User: The target is a phosphotransferase from Paenibacillus.

Target sequence: MNIQNLPIEIKEHIGKVQKITFPKQGHTSTVAILDTCDQKYIIKKTENDLYNEWLSDEYQVLQYLYHTGLPVPKVYSFHREDTSRWLLMDYIDGISLREFLSKMPDLQSKEKAIFNFR

Starting nanobody, numbered sequentially like the target: EVQLQESGGGLVQAGGSLRLSCAASGSISSINVMGWYRQAPGKQREVVAVITRSGSTLYVDSVKGRFTISRDNAKNTVYLQMNSLKPEDTAVYYCNVFGLGDDPTSEWGKGTLVTVSS

Backbone model:
Amino acid sequence: MNIQNLPIEIKEHIGKVQKITFPKQGHTSTVAILDTCDQKYIIKKTENDLYNEWLSDEYQVLQYLYHTGLPVPKVYSFHREDTSRWLLMDYIDGISLREFLSKMPDLQSKEKAIFNFR
Amino acid sequence: EVQLQESGGGLVQAGGSLRLSCAASGSISSINVMGWYRQAPGKQREVVAVITRSGSTLYVDSVKGRFTISRDNAKNTVYLQMNSLKPEDTAVYYCNVFGLGDDPTSEWGKGTLVTVSS
């Protein structure tokens, strides 16, 4: 994942990306922090059928929880390509995101790495 | 139009178990996410557990390891198995369903009272 390979739909939403940072990575997705002029974002990418389905589940649950008024990160885009899926969401401070996720259960059907939210 | 029928609430002593059920009926094209919320007197309604169509789950920390959410997609029914119940679990429990699509839909049950005595 790099700035040039971001889907056009995502680039149009966030504008010019000034910096990309890769936090600690899990096994199921690539996670990056996107710095723009206006704000920071989290973007996640998955590249196989199983992990693509898990990212779709994460998107659905975040949308659900946000719709019901819970203080979860806002999702801006869920983009589908042939072999990959992309999730664009609010940046939450790394400590705050990690702390928030420790208060929420794992969104996967079994024990899974917390990085599915990063 | 989707209608929700909740059952399984009641009075139970601390350490006991209850199983809640919520069946969805009516004009059901797709239900992506099903969940249980609860509201104790004087508190905000909080999420308890959420399950996606694919079986991914989310639990609030206070019930993790004690409660289990499950669903039967063929019957459009969600269940909440509540074990090791505590007085602080006393609340009205609400079923909720959420469908993504052109017209996102969300429906709430009427609630079922769970009272856990010490």

Expert: Every structure and every change in binding here comes from computation, not measurement.

User: What does T52R do in the binder's CDR2?

Expert: It brings a large predicted loss, so the starting design remains the incumbent. T52 packs against target D57, whereas the arginine variant has no reliable pose. Arginine could pair with an aspartate in principle, but may be too long for this spot.

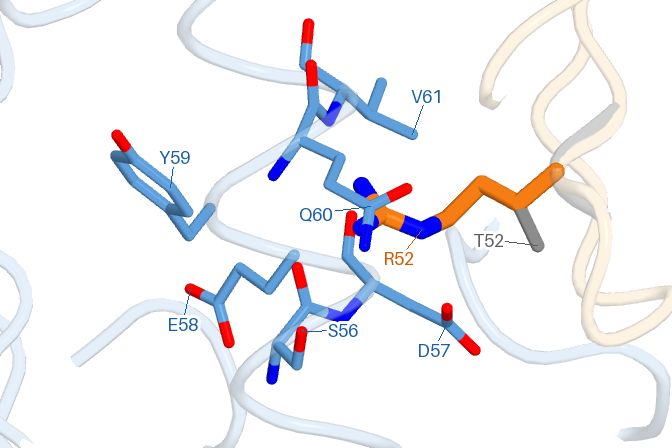
T52R overlaid on the earlier pose near target D57, Q60 and V61, with the old side chain gray, the new orange and target residues blue. Each close-up shows one of several predicted models, with close polar atoms joined by dashes; the text follows the consensus of the predictions, so the two can differ.

User: And T52K/T57A, both in CDR2?

Expert: This variant also underperforms badly in silico. Binder T57 only grazes target S109, and no dependable pose emerges once both threonines go. A long side chain at 52 is again suspect, though the swaps are not separated.

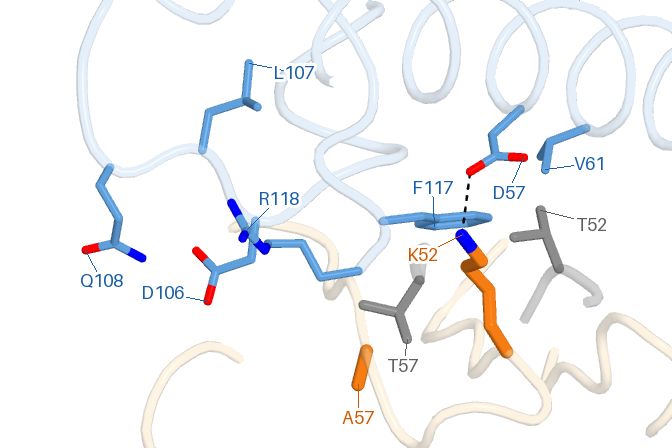
T52K/T57A with target D57, V61 and L107.

User: What about S56F/S106T, in CDR2 and CDR3?

Expert: The pair is predicted to strengthen binding and becomes the incumbent. S56 hydrogen-bonds to target D57; F56 gives up that bond but lies against both D57 and V61. Binder T106 just brushes target H67 and T68, where serine brushed H67. Covering the nonpolar valine plausibly helps, but neither swap is tested alone.

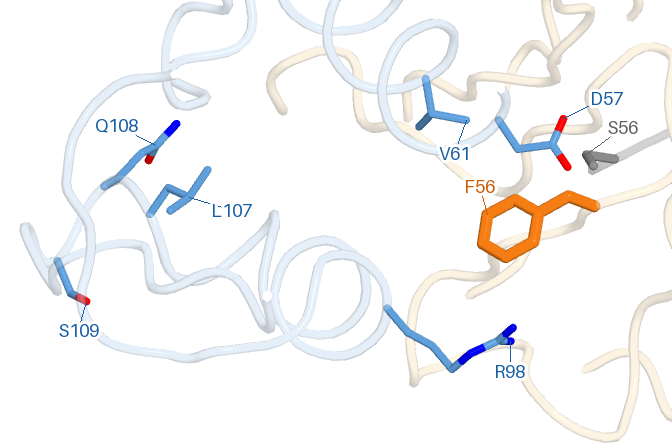
S56F beside target D57 and V61.

User: How does G99N/L100I fare in CDR3?

Expert: Predicted binding is essentially unchanged, and the incumbent stays. Binder position 99 has no lasting target contact with either residue. Although the pose shifts, I100 meets target Y59, Q60 and Q63 just as leucine does, consistent with their similar size and nonpolar character.

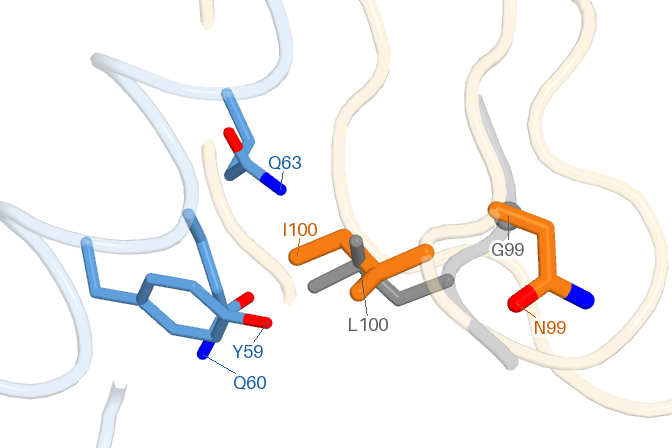
G99N/L100I near target Y59, Q60 and Q63, with the old binder overlaid on the new pose.

User: What if the swaps are S54R/G99N?

Expert: That gives a predicted gain, and both are carried forward. In CDR2, S54 touches target E53 and hydrogen-bonds to D57; R54 packs against both and forms a salt bridge with D57. A positive charge suits this acidic patch and is the likelier contributor, since binder N99 still makes no steady contact, but it is not isolated here.

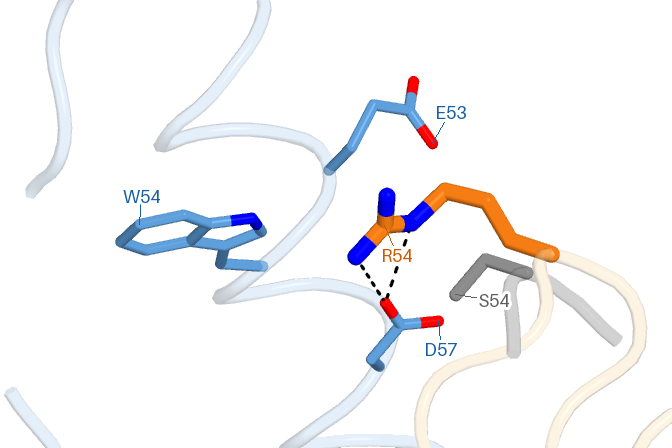
S54R with target E53, W54 and D57.

User: How about F56L/F98Y, in CDR2 and CDR3?

Expert: Binding is predicted to weaken, so both phenylalanines stay. The nanobody adopts a different pose, with L56 against target F100 and K103 instead of D57 and V61. Where binder F98 spans target Q63, Y64 and H67, tyrosine keeps only Y64. Either swap could cause the rearrangement.

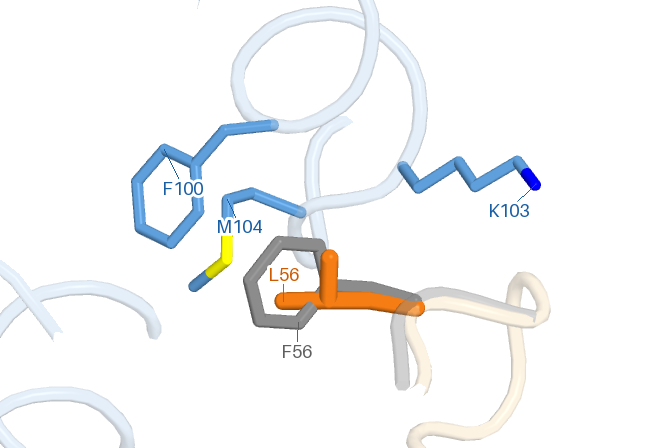
F56L near target F100 and K103, with the old binder overlaid on the new pose.

User: What happens with T52G?

Expert: The predicted loss is large. In the incumbent, T52 both packs against and hydrogen-bonds to target D57, while glycine hardly reaches D57 or V61. The pose slides: binder V33 gains target V61, and the backbone at 53 and 54 bonds to D57, but the R54 salt bridge and binder Y37's hold on target T68 disappear. With the longer residues also faring poorly, position 52 seems to need a small polar side chain.

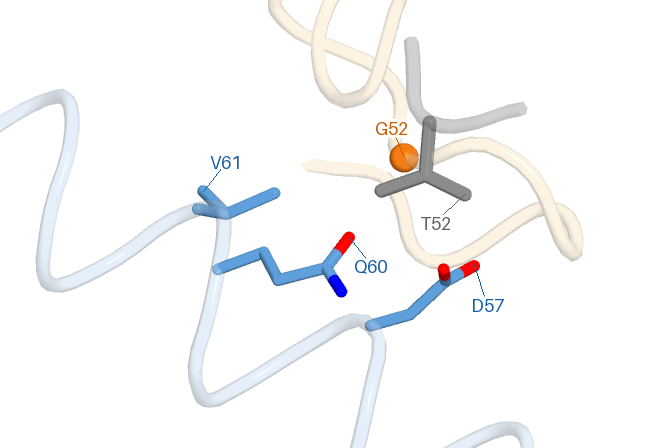
T52G beside target D57, Q60 and V61.

User: And T52H/F98R?

Expert: It falls far below the incumbent in silico. No credible pose remains to show what replaces T52's bond to target D57 or F98's packing on target Q63, Y64 and H67. Bulk at 52, charge at 98, or both may be responsible.

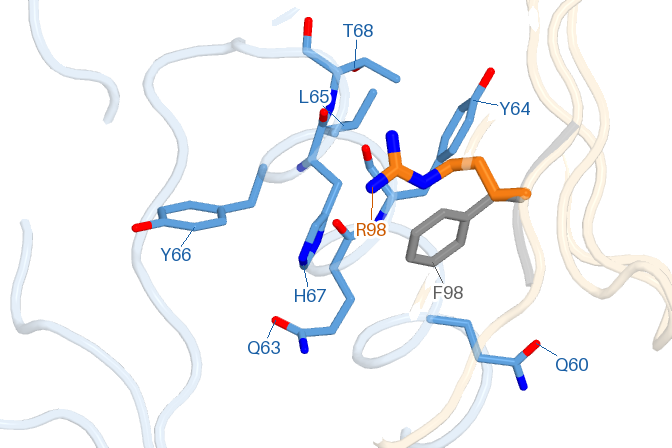
F98R overlaid on the earlier pose near target Q63, Y64 and H67.

User: What does R54G do?

Expert: It is predicted to weaken binding sharply. Arginine's packing on target E53 and D57 and its salt bridge vanish, and glycine makes no stable contact. The pose shifts, and binder P104 loses target H67. This single swap supports a real role for R54 in the model, though glycine's flexibility may add to the cost.

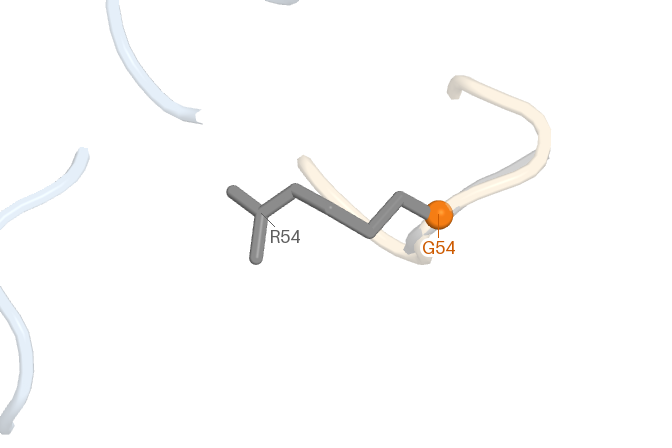
R54G, with the old binder overlaid on the new pose and no target residue close enough to draw.

User: How does G35A/F98N do, in CDR1 and CDR3?

Expert: The variant underperforms in silico and is dropped. Binder position 35 only skims target Y64 either way. In a different pose, N98 packs against and hydrogen-bonds to Y64 but lacks phenylalanine's contacts with target Q63 and H67. The new bond may not repay the lost nonpolar coverage, although alanine could share the blame.

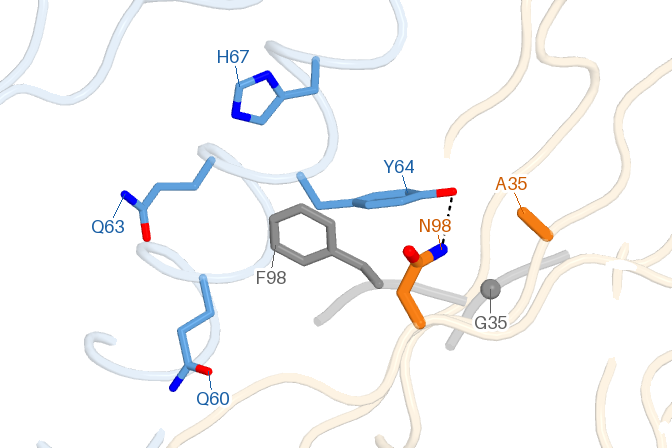
G35A/F98N with target Q63, Y64 and H67.

User: What about N32D/F56I, in CDR1 and CDR2?

Expert: A predicted loss leaves the incumbent in place. Binder position 32 stays at the fringe of target Q60. The pose shifts, and I56 keeps target D57 but misses V61. Isoleucine may lack the ring's reach, though the added negative charge could also matter.

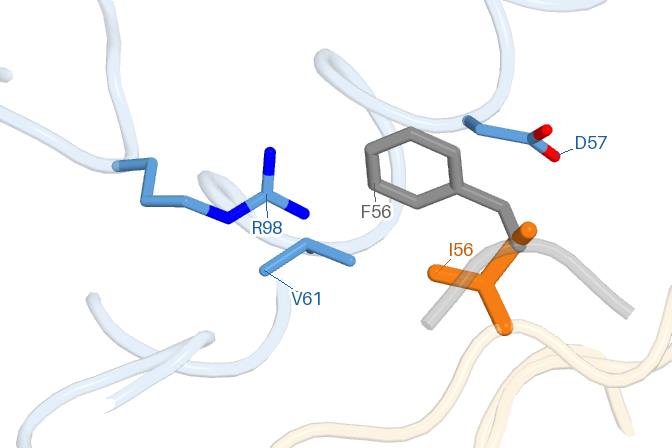
F56I near target D57 and V61.

User: And N32Q/V33F, both in CDR1?

Expert: Predicted binding weakens greatly. N32 is marginal to target Q60, but V33 rests directly on target Q60 and Y64, and the variant has no trustworthy pose. Crowding by the ring at 33 is a plausible, unproven cause.

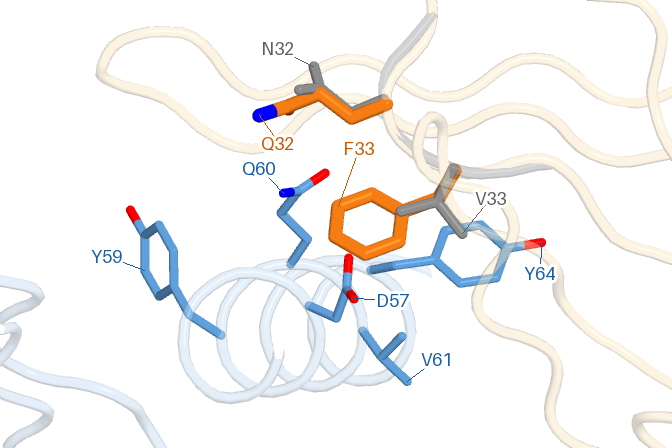
N32Q/V33F overlaid on the earlier pose near target Q60, V61 and Y64.

User: What comes of N96F in CDR3?

Expert: A large predicted loss follows. N96 packs against target Y64 and hydrogen-bonds to it, while the phenylalanine variant cannot be placed with confidence. The ring cannot make that bond and probably needs more room than the amide.

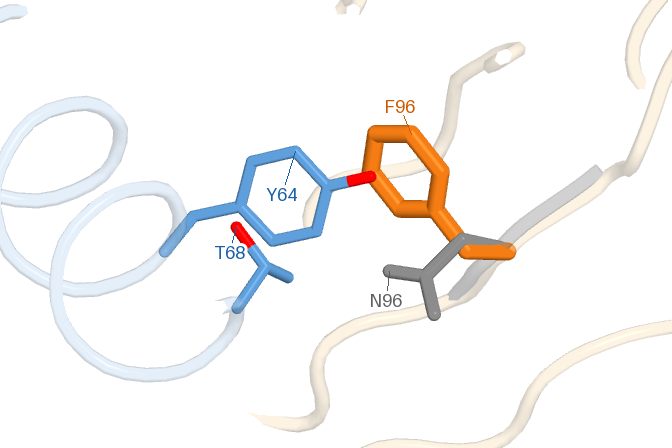
N96F overlaid on the earlier pose beside target Y64 and T68.

User: How does F98L fare?

Expert: It outperforms the incumbent in silico and replaces it. Leucine keeps phenylalanine's contacts with target Q63, Y64 and H67, and binder T106 now packs against H67 too. A smaller side chain that is still nonpolar may let CDR3 settle more closely on this helix.

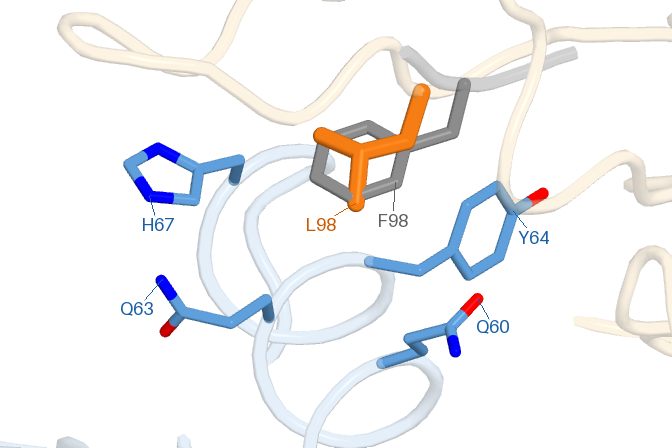
F98L with target Q63, Y64 and H67.

User: What about V33W?

Expert: Tryptophan is predicted to weaken binding severely. Valine's seat on target Q60 and Y64 gives way to no clear pose. Since this swap comes alone, it strengthens the inference that position 33 has little room for an aromatic ring.

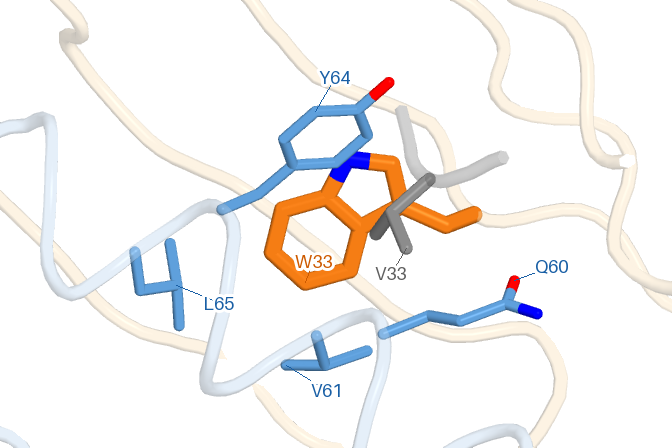
V33W overlaid on the earlier pose near target Q60, V61 and Y64.

User: And G35M?

Expert: That is a large predicted loss as well. Binder G35 has only a glancing contact with target Y64, and methionine yields no reliable pose. Glycine may be useful for the space it leaves the tyrosine, which would also fit the earlier alanine variant.

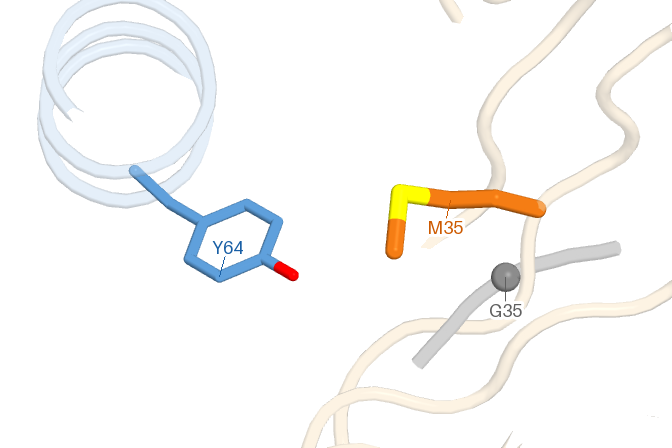
G35M overlaid on the earlier pose beside target Y64.

User: What does R54G/L98N do?

Expert: It underperforms by a wide margin in silico. The binder sits differently, with G54 drifting near target K103 and D106, its salt bridge to D57 gone. N98 bonds to and packs on target Y64 but loses leucine's contacts with Q63 and H67. R54G is already costly alone, so asparagine's share is unclear.

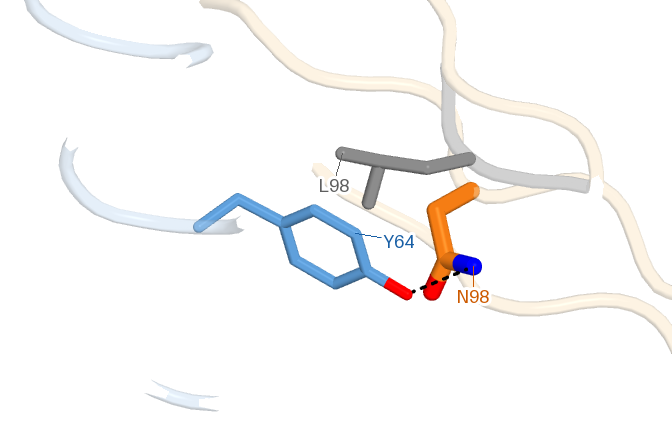
L98N near target Y64, with the old binder overlaid on the new pose.

User: How about V33P?

Expert: Proline gives a predicted gain, making this the incumbent. Like valine, it packs on target Q60 and Y64. Binder I31 and T52 now also meet Q60, and binder R53's backbone hydrogen-bonds to it, although T106 loses its packing on target H67. The compact, rigid ring may shape CDR1 so that its neighbours close around Q60.

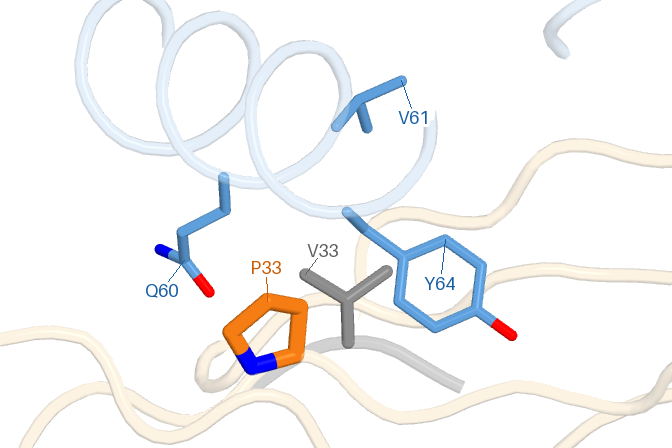
V33P with target Q60, V61 and Y64.

User: And M34Q/F56W, in CDR1 and CDR2?

Expert: The pair is predicted to weaken binding substantially and is not kept. By now F56 nestles among target D57, V61, S109, E111, I114 and F115; tryptophan retains only D57 as the pose shifts, and binder I31 loses target Q60. Position 34 scarcely touches target Y64 either way. Tryptophan may be too large, or glutamine may disturb the nanobody's core, where this methionine usually points.

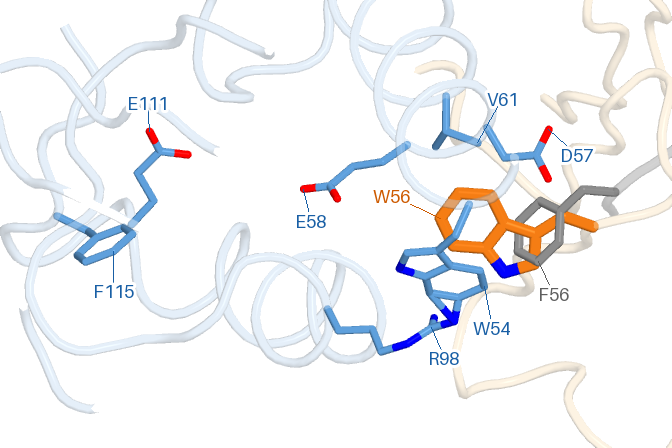
F56W near target D57, V61, E111 and F115.

User: Which design is best overall, and what does this target want?

Expert: The best carries V33P/S54R/S56F/F98L/G99N/S106T, a large predicted gain over the start.

Final sequence: EVQLQESGGGLVQAGGSLRLSCAASGSISSINPMGWYRQAPGKQREVVAVITRRGFTLYVDSVKGRFTISRDNAKNTVYLQMNSLKPEDTAVYYCNVLNLGDDPTTEWGKGTLVTVSS

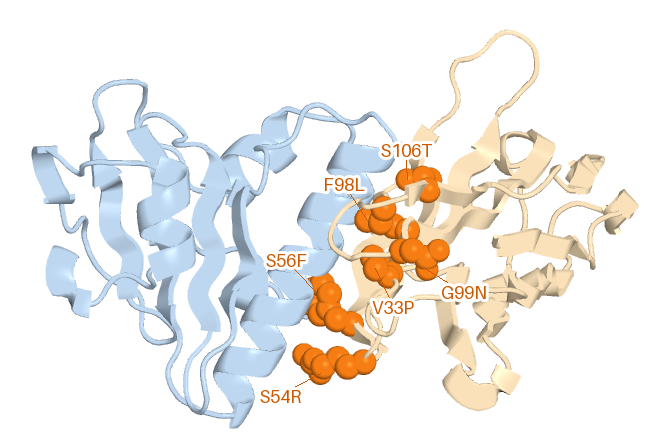
The final complex, with the target pale blue, the binder pale orange and the changed side chains as orange spheres.

The predictions favor a close fit along the target's helical surface from E53 to T68. Its acidic end suits binder R54, which ends up forming salt bridges with target D57 and E111, and a small hydrogen-bonding T52. Phenylalanine is favored at binder 56, against target V61, I114 and F115, though its alternatives all come with second swaps.

Around target Q60 and Y64, the models prefer compact P33, an unfilled space at G35, polar N96 and nonpolar L98, with leucine or isoleucine apparently acceptable at 100. Positions left unvaried complete the modelled interface: binder Y37 and W108 meet target T68, V47 meets target L70, and binder L58, Y59, D61 and K64 engage target residues 106 to 110.

The predictions argue against bulk at binder 33, 35, 52 and 96, and against glycine at 52 or 54. More tentatively, they disfavor polar or charged residues at 98.